The target was a group-specific protein from Bacillaceae: MRDDEKLDGLIKLCEDLQYKVNSNDINCSEEFSLRFSCDLLLRNMIALLEIEKGNKNFSQHLGYLENNILGTHAHLTNEDLKTTKKKYKIKI

The starting design was a minibinder of 63 residues: MSKLERLRKKLAEAKEIFLELADAHVKASDEEEKKRYLKAAMKQQEKVDKLYKKASEQEAKEQ

Predicted starting complex, target first:
């Protein structure tokens, strides 16, 4: 159960954000926020594919994935990072 | 300190700066200030990504 609690928090964060995007309940006034969020999520998809392709150690890459997810959430919701980390039990 | 450890330390520092810029974007009350922090975060992410790739390559070499 190495990083299971952190992974659960990030999954729940992504599910909540997905729901907000689909219900048009995001707090984003700038096109660049949307574009950059897409970029961050694509970087994560690339990283996940590279991890699988190279049979890499997932736990060594989780911090990078987390950073991109937290950045996406901040830019789309305007929620401060301390509140987000506490809400989803995300620790460094 | 090994090359991998040095890269991971630089990566951790770069990741922290990225999150600080994301937080500054959230906290900015002025739209021009928000845009400046967003652009800075975009720039910082390029540095994070470069270090991430270097660390990943070095990790493979030291396996």

The site was mostly helical, with aromatic target residues F32, F36 and Y64 among polar ones such as R43, N67 and H75, and a loop at N78 to D80. The binder's first helix ran from target Q60 to that loop, and its second ran back past target F36, R43 and Y64. Every structure and binding outcome here was computed, and none was measured. Each round made one mutation in the baseline, the best binder so far.

Round 1 changed E to H at position 59, late in helix 2, and predicted affinity fell sharply. The glutamate had only grazed target N57, Q60 and H61, yet the mutant could not be placed reliably. Such light contacts did not explain the loss.

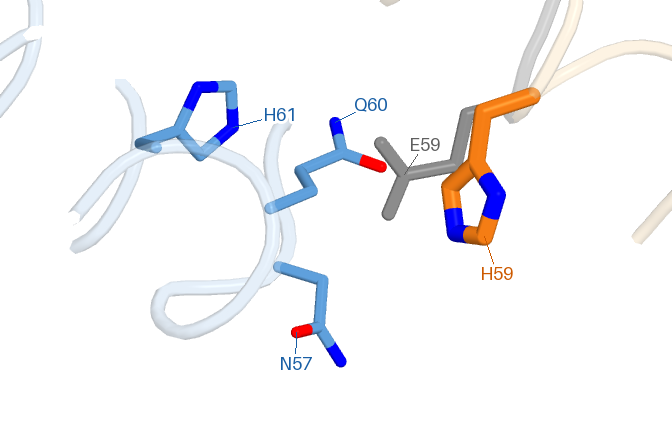
E to H at position 59 near target N57, Q60 and H61, with the old side chain gray, the new one orange and target residues blue. These views use one predicted model apiece and draw its polar contacts as dashes; only those that persist from model to model count as bonds in the text.

In round 2, D to G at position 23 in helix 1 was predicted to impair binding severely. Aspartate had rested against target L81 and hydrogen-bonded to its backbone. With glycine no dependable pose emerged, perhaps because it removed that anchor and loosened the helix.

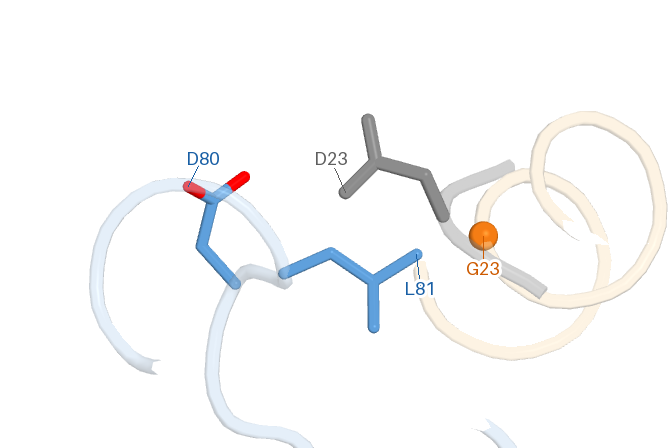
D to G at position 23, beside target D80 and L81.

Round 3, A to M at position 22 in helix 1, was predicted to improve binding. Alanine had scarcely reached the target, whereas methionine lay against target F36, G71, A74 and H75. Filling that space probably outweighed losses elsewhere, including a hydrogen bond to target N67. The mutation joined the baseline.

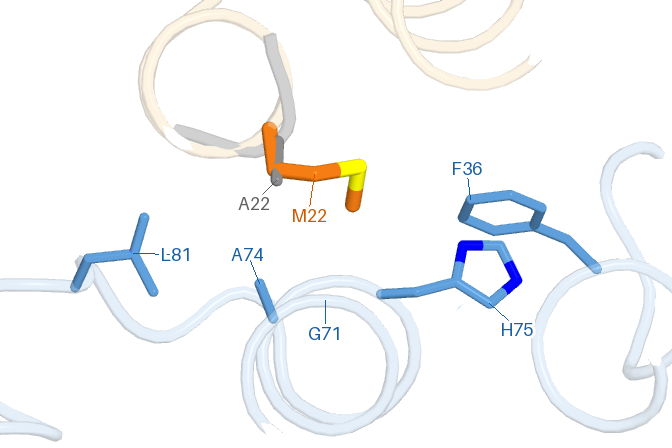
A to M at position 22, with target F36, G71, A74 and H75.

Y to H at position 52 in helix 2, in round 4, was far inferior by the score. Histidine still touched target H61 and Y64 but lost tyrosine's contact with target A47 and its hydrogen bond to H61. The smaller ring apparently lacked the reach.

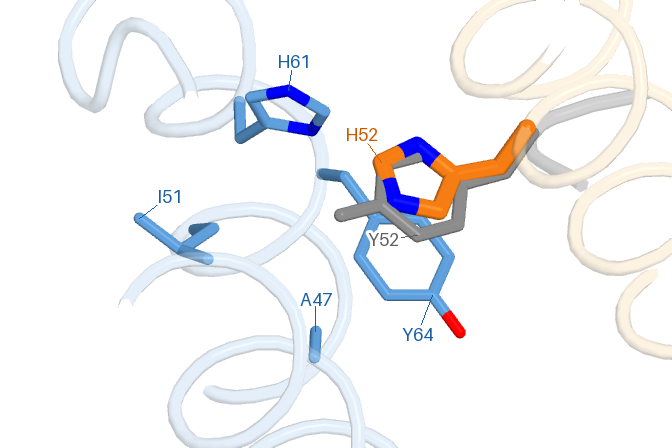
Y to H at position 52, among target A47, H61 and Y64.

Round 5 tried F to Y at position 18 in helix 1, and predicted affinity dropped steeply. Phenylalanine had sat against target F36 and G71, while the mutant's placement was uncertain. A hydroxyl may have been hard to accommodate on that nonpolar patch.

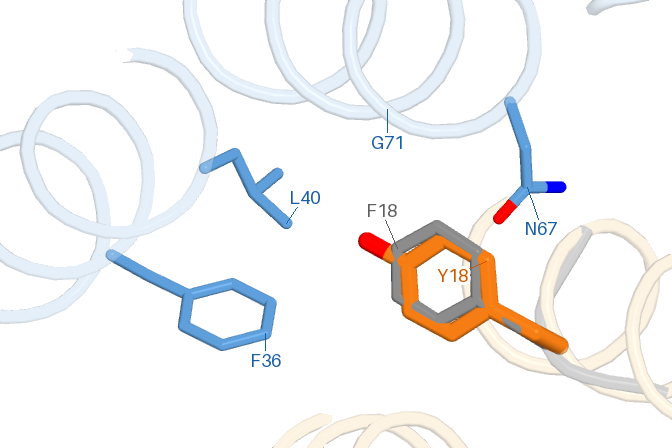
F to Y at position 18, with target F36, L40, N67 and G71.

In round 6, E to Q at position 46 in helix 2 left predicted affinity about level, and the baseline stood. A salt bridge to target R43 gave way to a glancing contact. The bridge seemed dispensable, possibly because binder D49 also paired with that arginine.

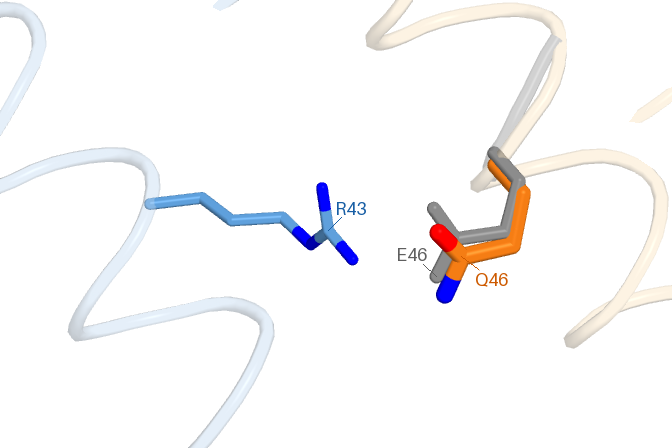
E to Q at position 46, opposite target R43.

V to I at position 26 in helix 1 followed in round 7 and was predicted to impair binding greatly. Valine had fitted against target A74, N78, E79 and D80. Isoleucine lost E79, and binder D23 lost its hydrogen bond to target L81, suggesting that one extra carbon disturbed the fit at the loop.

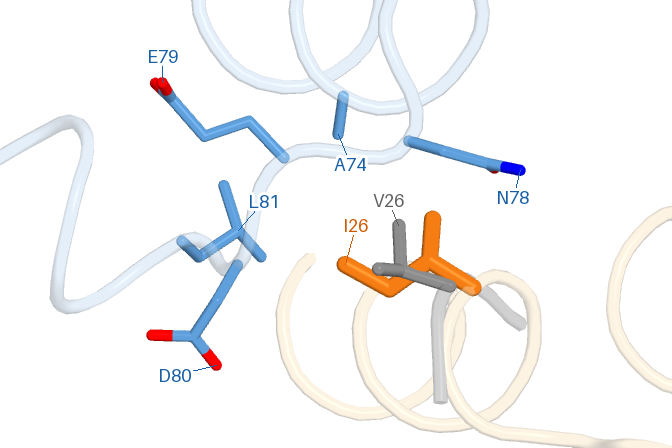
V to I at position 26, with target A74 and N78 to L81.

Round 8 changed K to M at position 15 in helix 1, and predicted affinity rose. Methionine kept lysine's contacts with target G63 and N67 and added Y64, whose ring plausibly suited an uncharged, hydrophobic neighbor. Although binder E46 lost its salt bridge, this became the baseline.

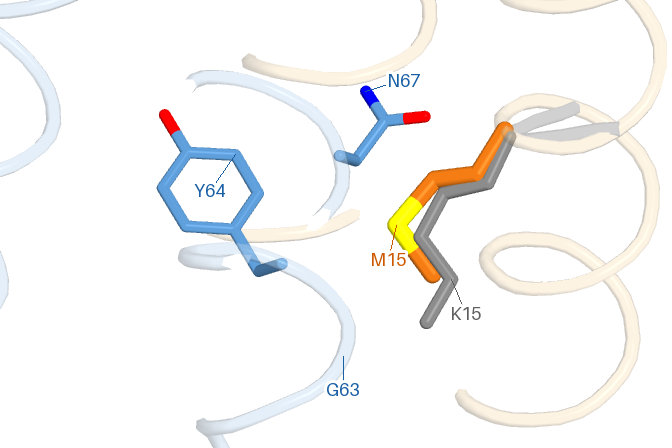
K to M at position 15, beside target G63, Y64 and N67.

Round 9 repeated F to Y at position 18 on this baseline, and the result was far inferior by the score. Tyrosine hydrogen-bonded to target H75 but gave up target L40 and N67, while binder M22 and L38 both lost target F36. The new bond apparently could not repay the disrupted packing.

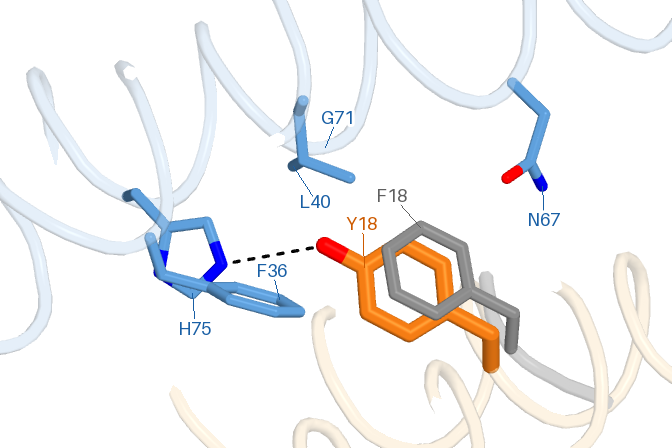
F to Y at position 18, with target F36, L40, N67, G71 and H75.

Q to H at position 45 in helix 2, in round 10, made little difference to predicted binding and was not kept. Like glutamine, histidine touched target L40 and hydrogen-bonded to target N68, so it seemed to do the same job.

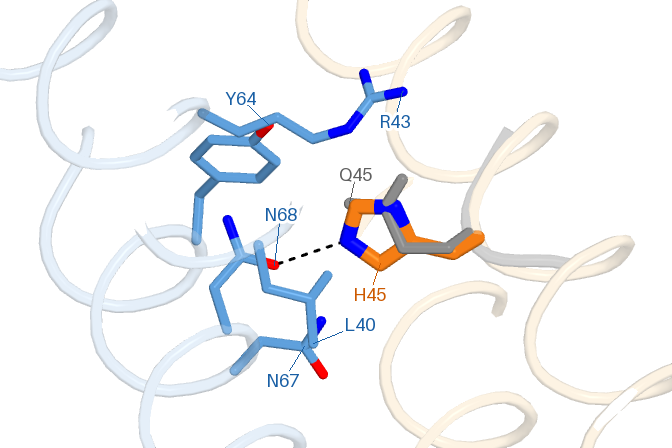
Q to H at position 45, near target L40, N67 and N68.

With V to Q at position 26 in round 11, predicted affinity fell a long way. Glutamine hydrogen-bonded to the backbone of target A74, T77 and E79, but valine's packing against the loop disappeared. So did the bonds from binder D23 to target L81 and binder K34 to target N78. The original arrangement was presumably worth more than the new bonds.

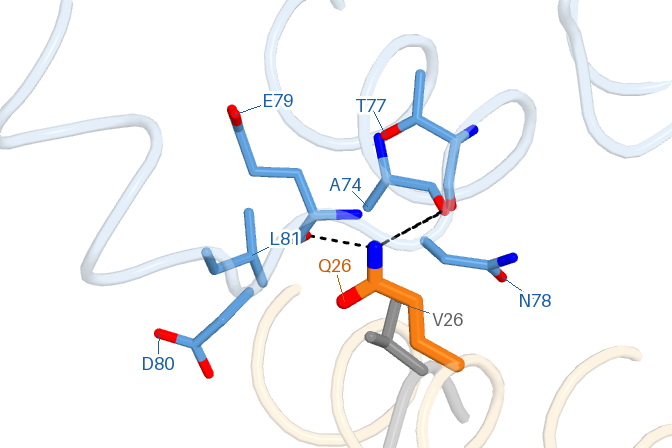
Q replacing V at position 26, with target A74 and T77 to L81.

Round 12, D to I at position 49 in helix 2, was predicted to impair binding. Aspartate had made a salt bridge with target R43 and a hydrogen bond to target Y64, and isoleucine could form neither. The binder took a different pose, with I49 against target L48, so those polar links may have helped set its orientation.

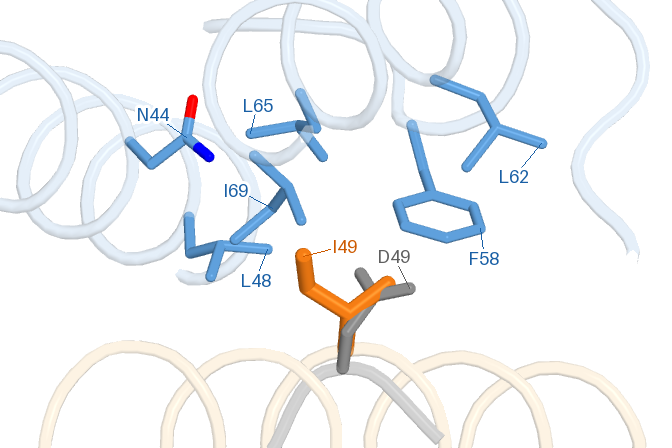
D to I at position 49, with the old binder overlaid on the new pose, near target N44, L48 and L65.

In round 13, V to I at position 48 in helix 2 proved much inferior by the score. Both side chains touched target Y64, but binder D49 lost its hydrogen bond to that tyrosine and binder Y52 left target A47. The added bulk probably unsettled these neighbors.

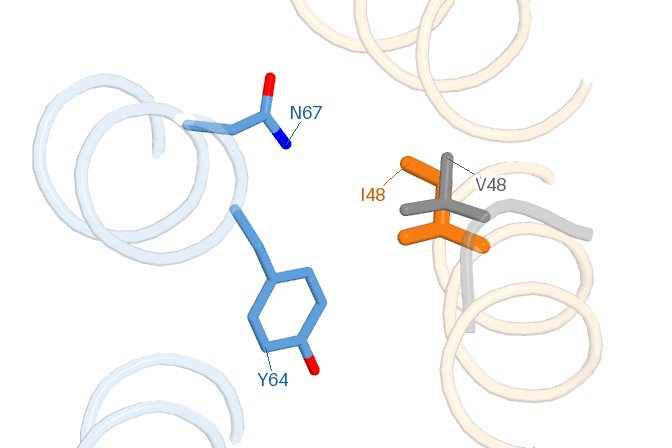
V to I at position 48, beside target Y64 and N67.

Round 14 changed R to Q at position 8, early in helix 1, and predicted affinity was essentially unchanged. Glutamine lost arginine's packing against target Q60 but still hydrogen-bonded to it, which may have sufficed. The baseline kept arginine.

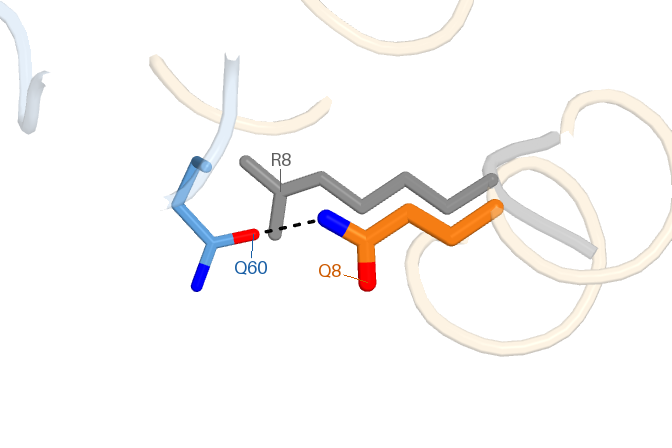
R to Q at position 8, opposite target Q60.

L to F at position 38 in helix 2, in round 15, was superior by the score and entered the baseline. Phenylalanine met the same target residues as leucine, F32, F36 and H75, and binder H25 and K35 now reached F32 too. A broad ring likely fitted this aromatic cluster more fully.

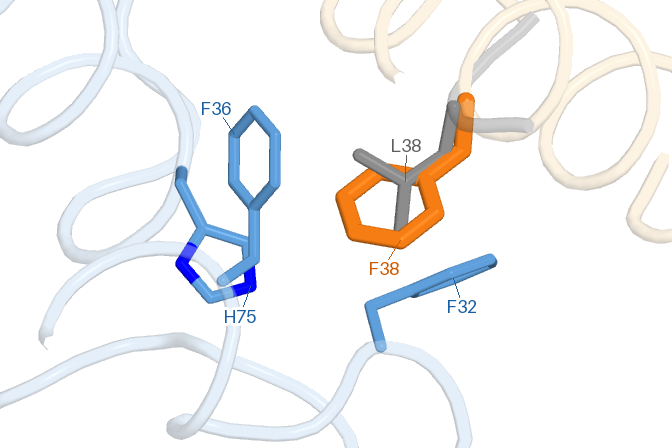
L to F at position 38, among target F32, F36 and H75.

Round 16 made the reversion M to A at position 22, and predicted affinity fell. Alanine lost target F36 and only brushed target A74 and H75, supporting the idea that methionine filled useful space.

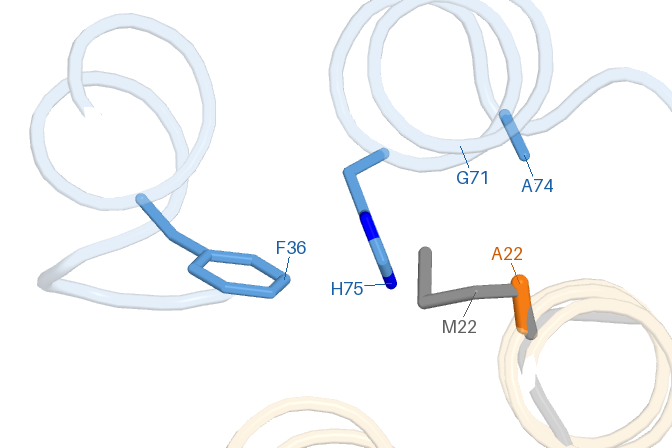
M to A at position 22, with target F36, G71, A74 and H75.

In round 17, Q to G at position 45 was inferior by the score. Glutamine's contact with target L40 and hydrogen bonds to target N67 and N68 were replaced by a backbone bond to target R43, which lost its salt bridge with binder D49. Since histidine had been tolerated, the position probably needed a side chain that could both pack and hydrogen-bond.

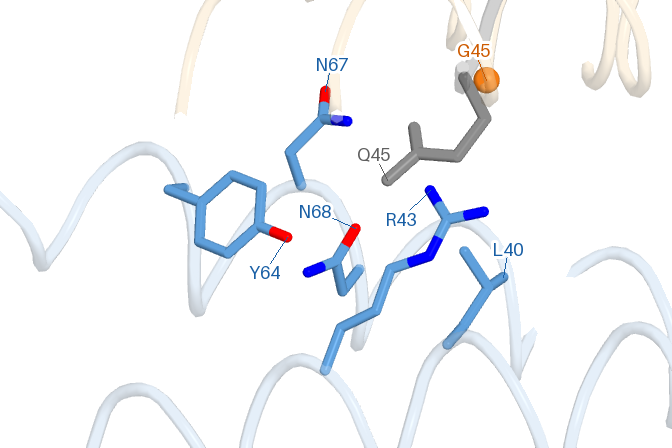
Q to G at position 45, near target L40, R43, N67 and N68.

Round 18 tried V to L at position 26, which was predicted to impair binding heavily. Leucine kept target A74 and N78 but lost E79 and D80, and binder D23 came away from target L81. All three larger replacements for valine had broken the D23 hydrogen bond, pointing to a size limit.

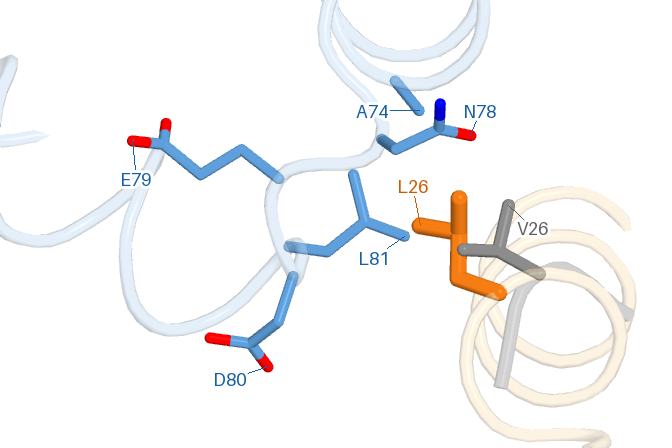
V to L at position 26, with target A74 and N78 to L81.

Round 19 reverted M to K at position 15, and predicted affinity fell sharply. Lysine held target G63 and N67 but lost Y64, consistent with that ring preferring a nonpolar partner.

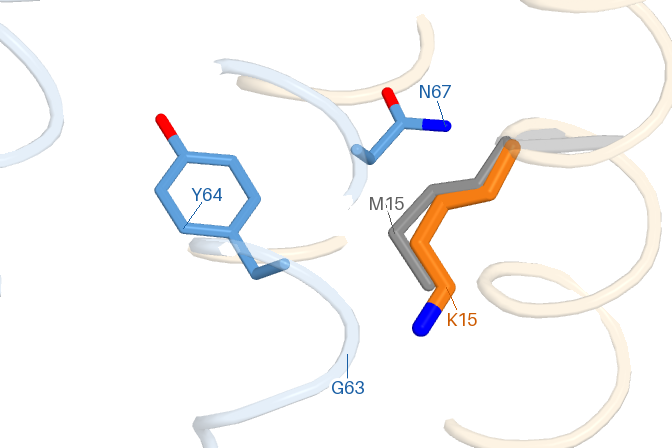
M to K at position 15, beside target G63, Y64 and N67.

The best design was therefore the baseline from round 15, combining K to M at position 15, A to M at position 22 and L to F at position 38. It was far superior to the start by the score, and its interface was predicted with confidence. Its sequence was: MSKLERLRKKLAEAMEIFLELMDAHVKASDEEEKKRYFKAAMKQQEKVDKLYKKASEQEAKEQ

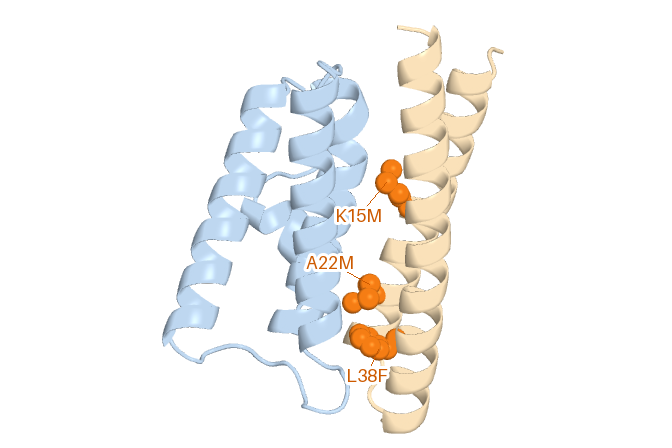
The final complex, with the target pale blue, the binder pale orange and side chains that differ from the start as orange spheres.

Overall, the predictions favored nonpolar and aromatic side chains on two target patches: binder F18, M22 and F38 around target F36 and H75, and binder M15, V48 and Y52 around target Y64. They also favored specific polar links, from binder D23 to the backbone of target L81, binder D49 to target R43 and Y64, binder Y52 to target H61, and glutamine or histidine at binder position 45 to target N68. Binder positions 8 and 46 tolerated glutamine, while glutamate was preferred to histidine at 59 for unclear reasons. The binder changes they disfavored were anything tried that was larger than valine at 26 or 48, a hydroxyl at 18, lysine at 15, isoleucine at 49, and shorter side chains at 22, 23 and 52 or glycine at 45.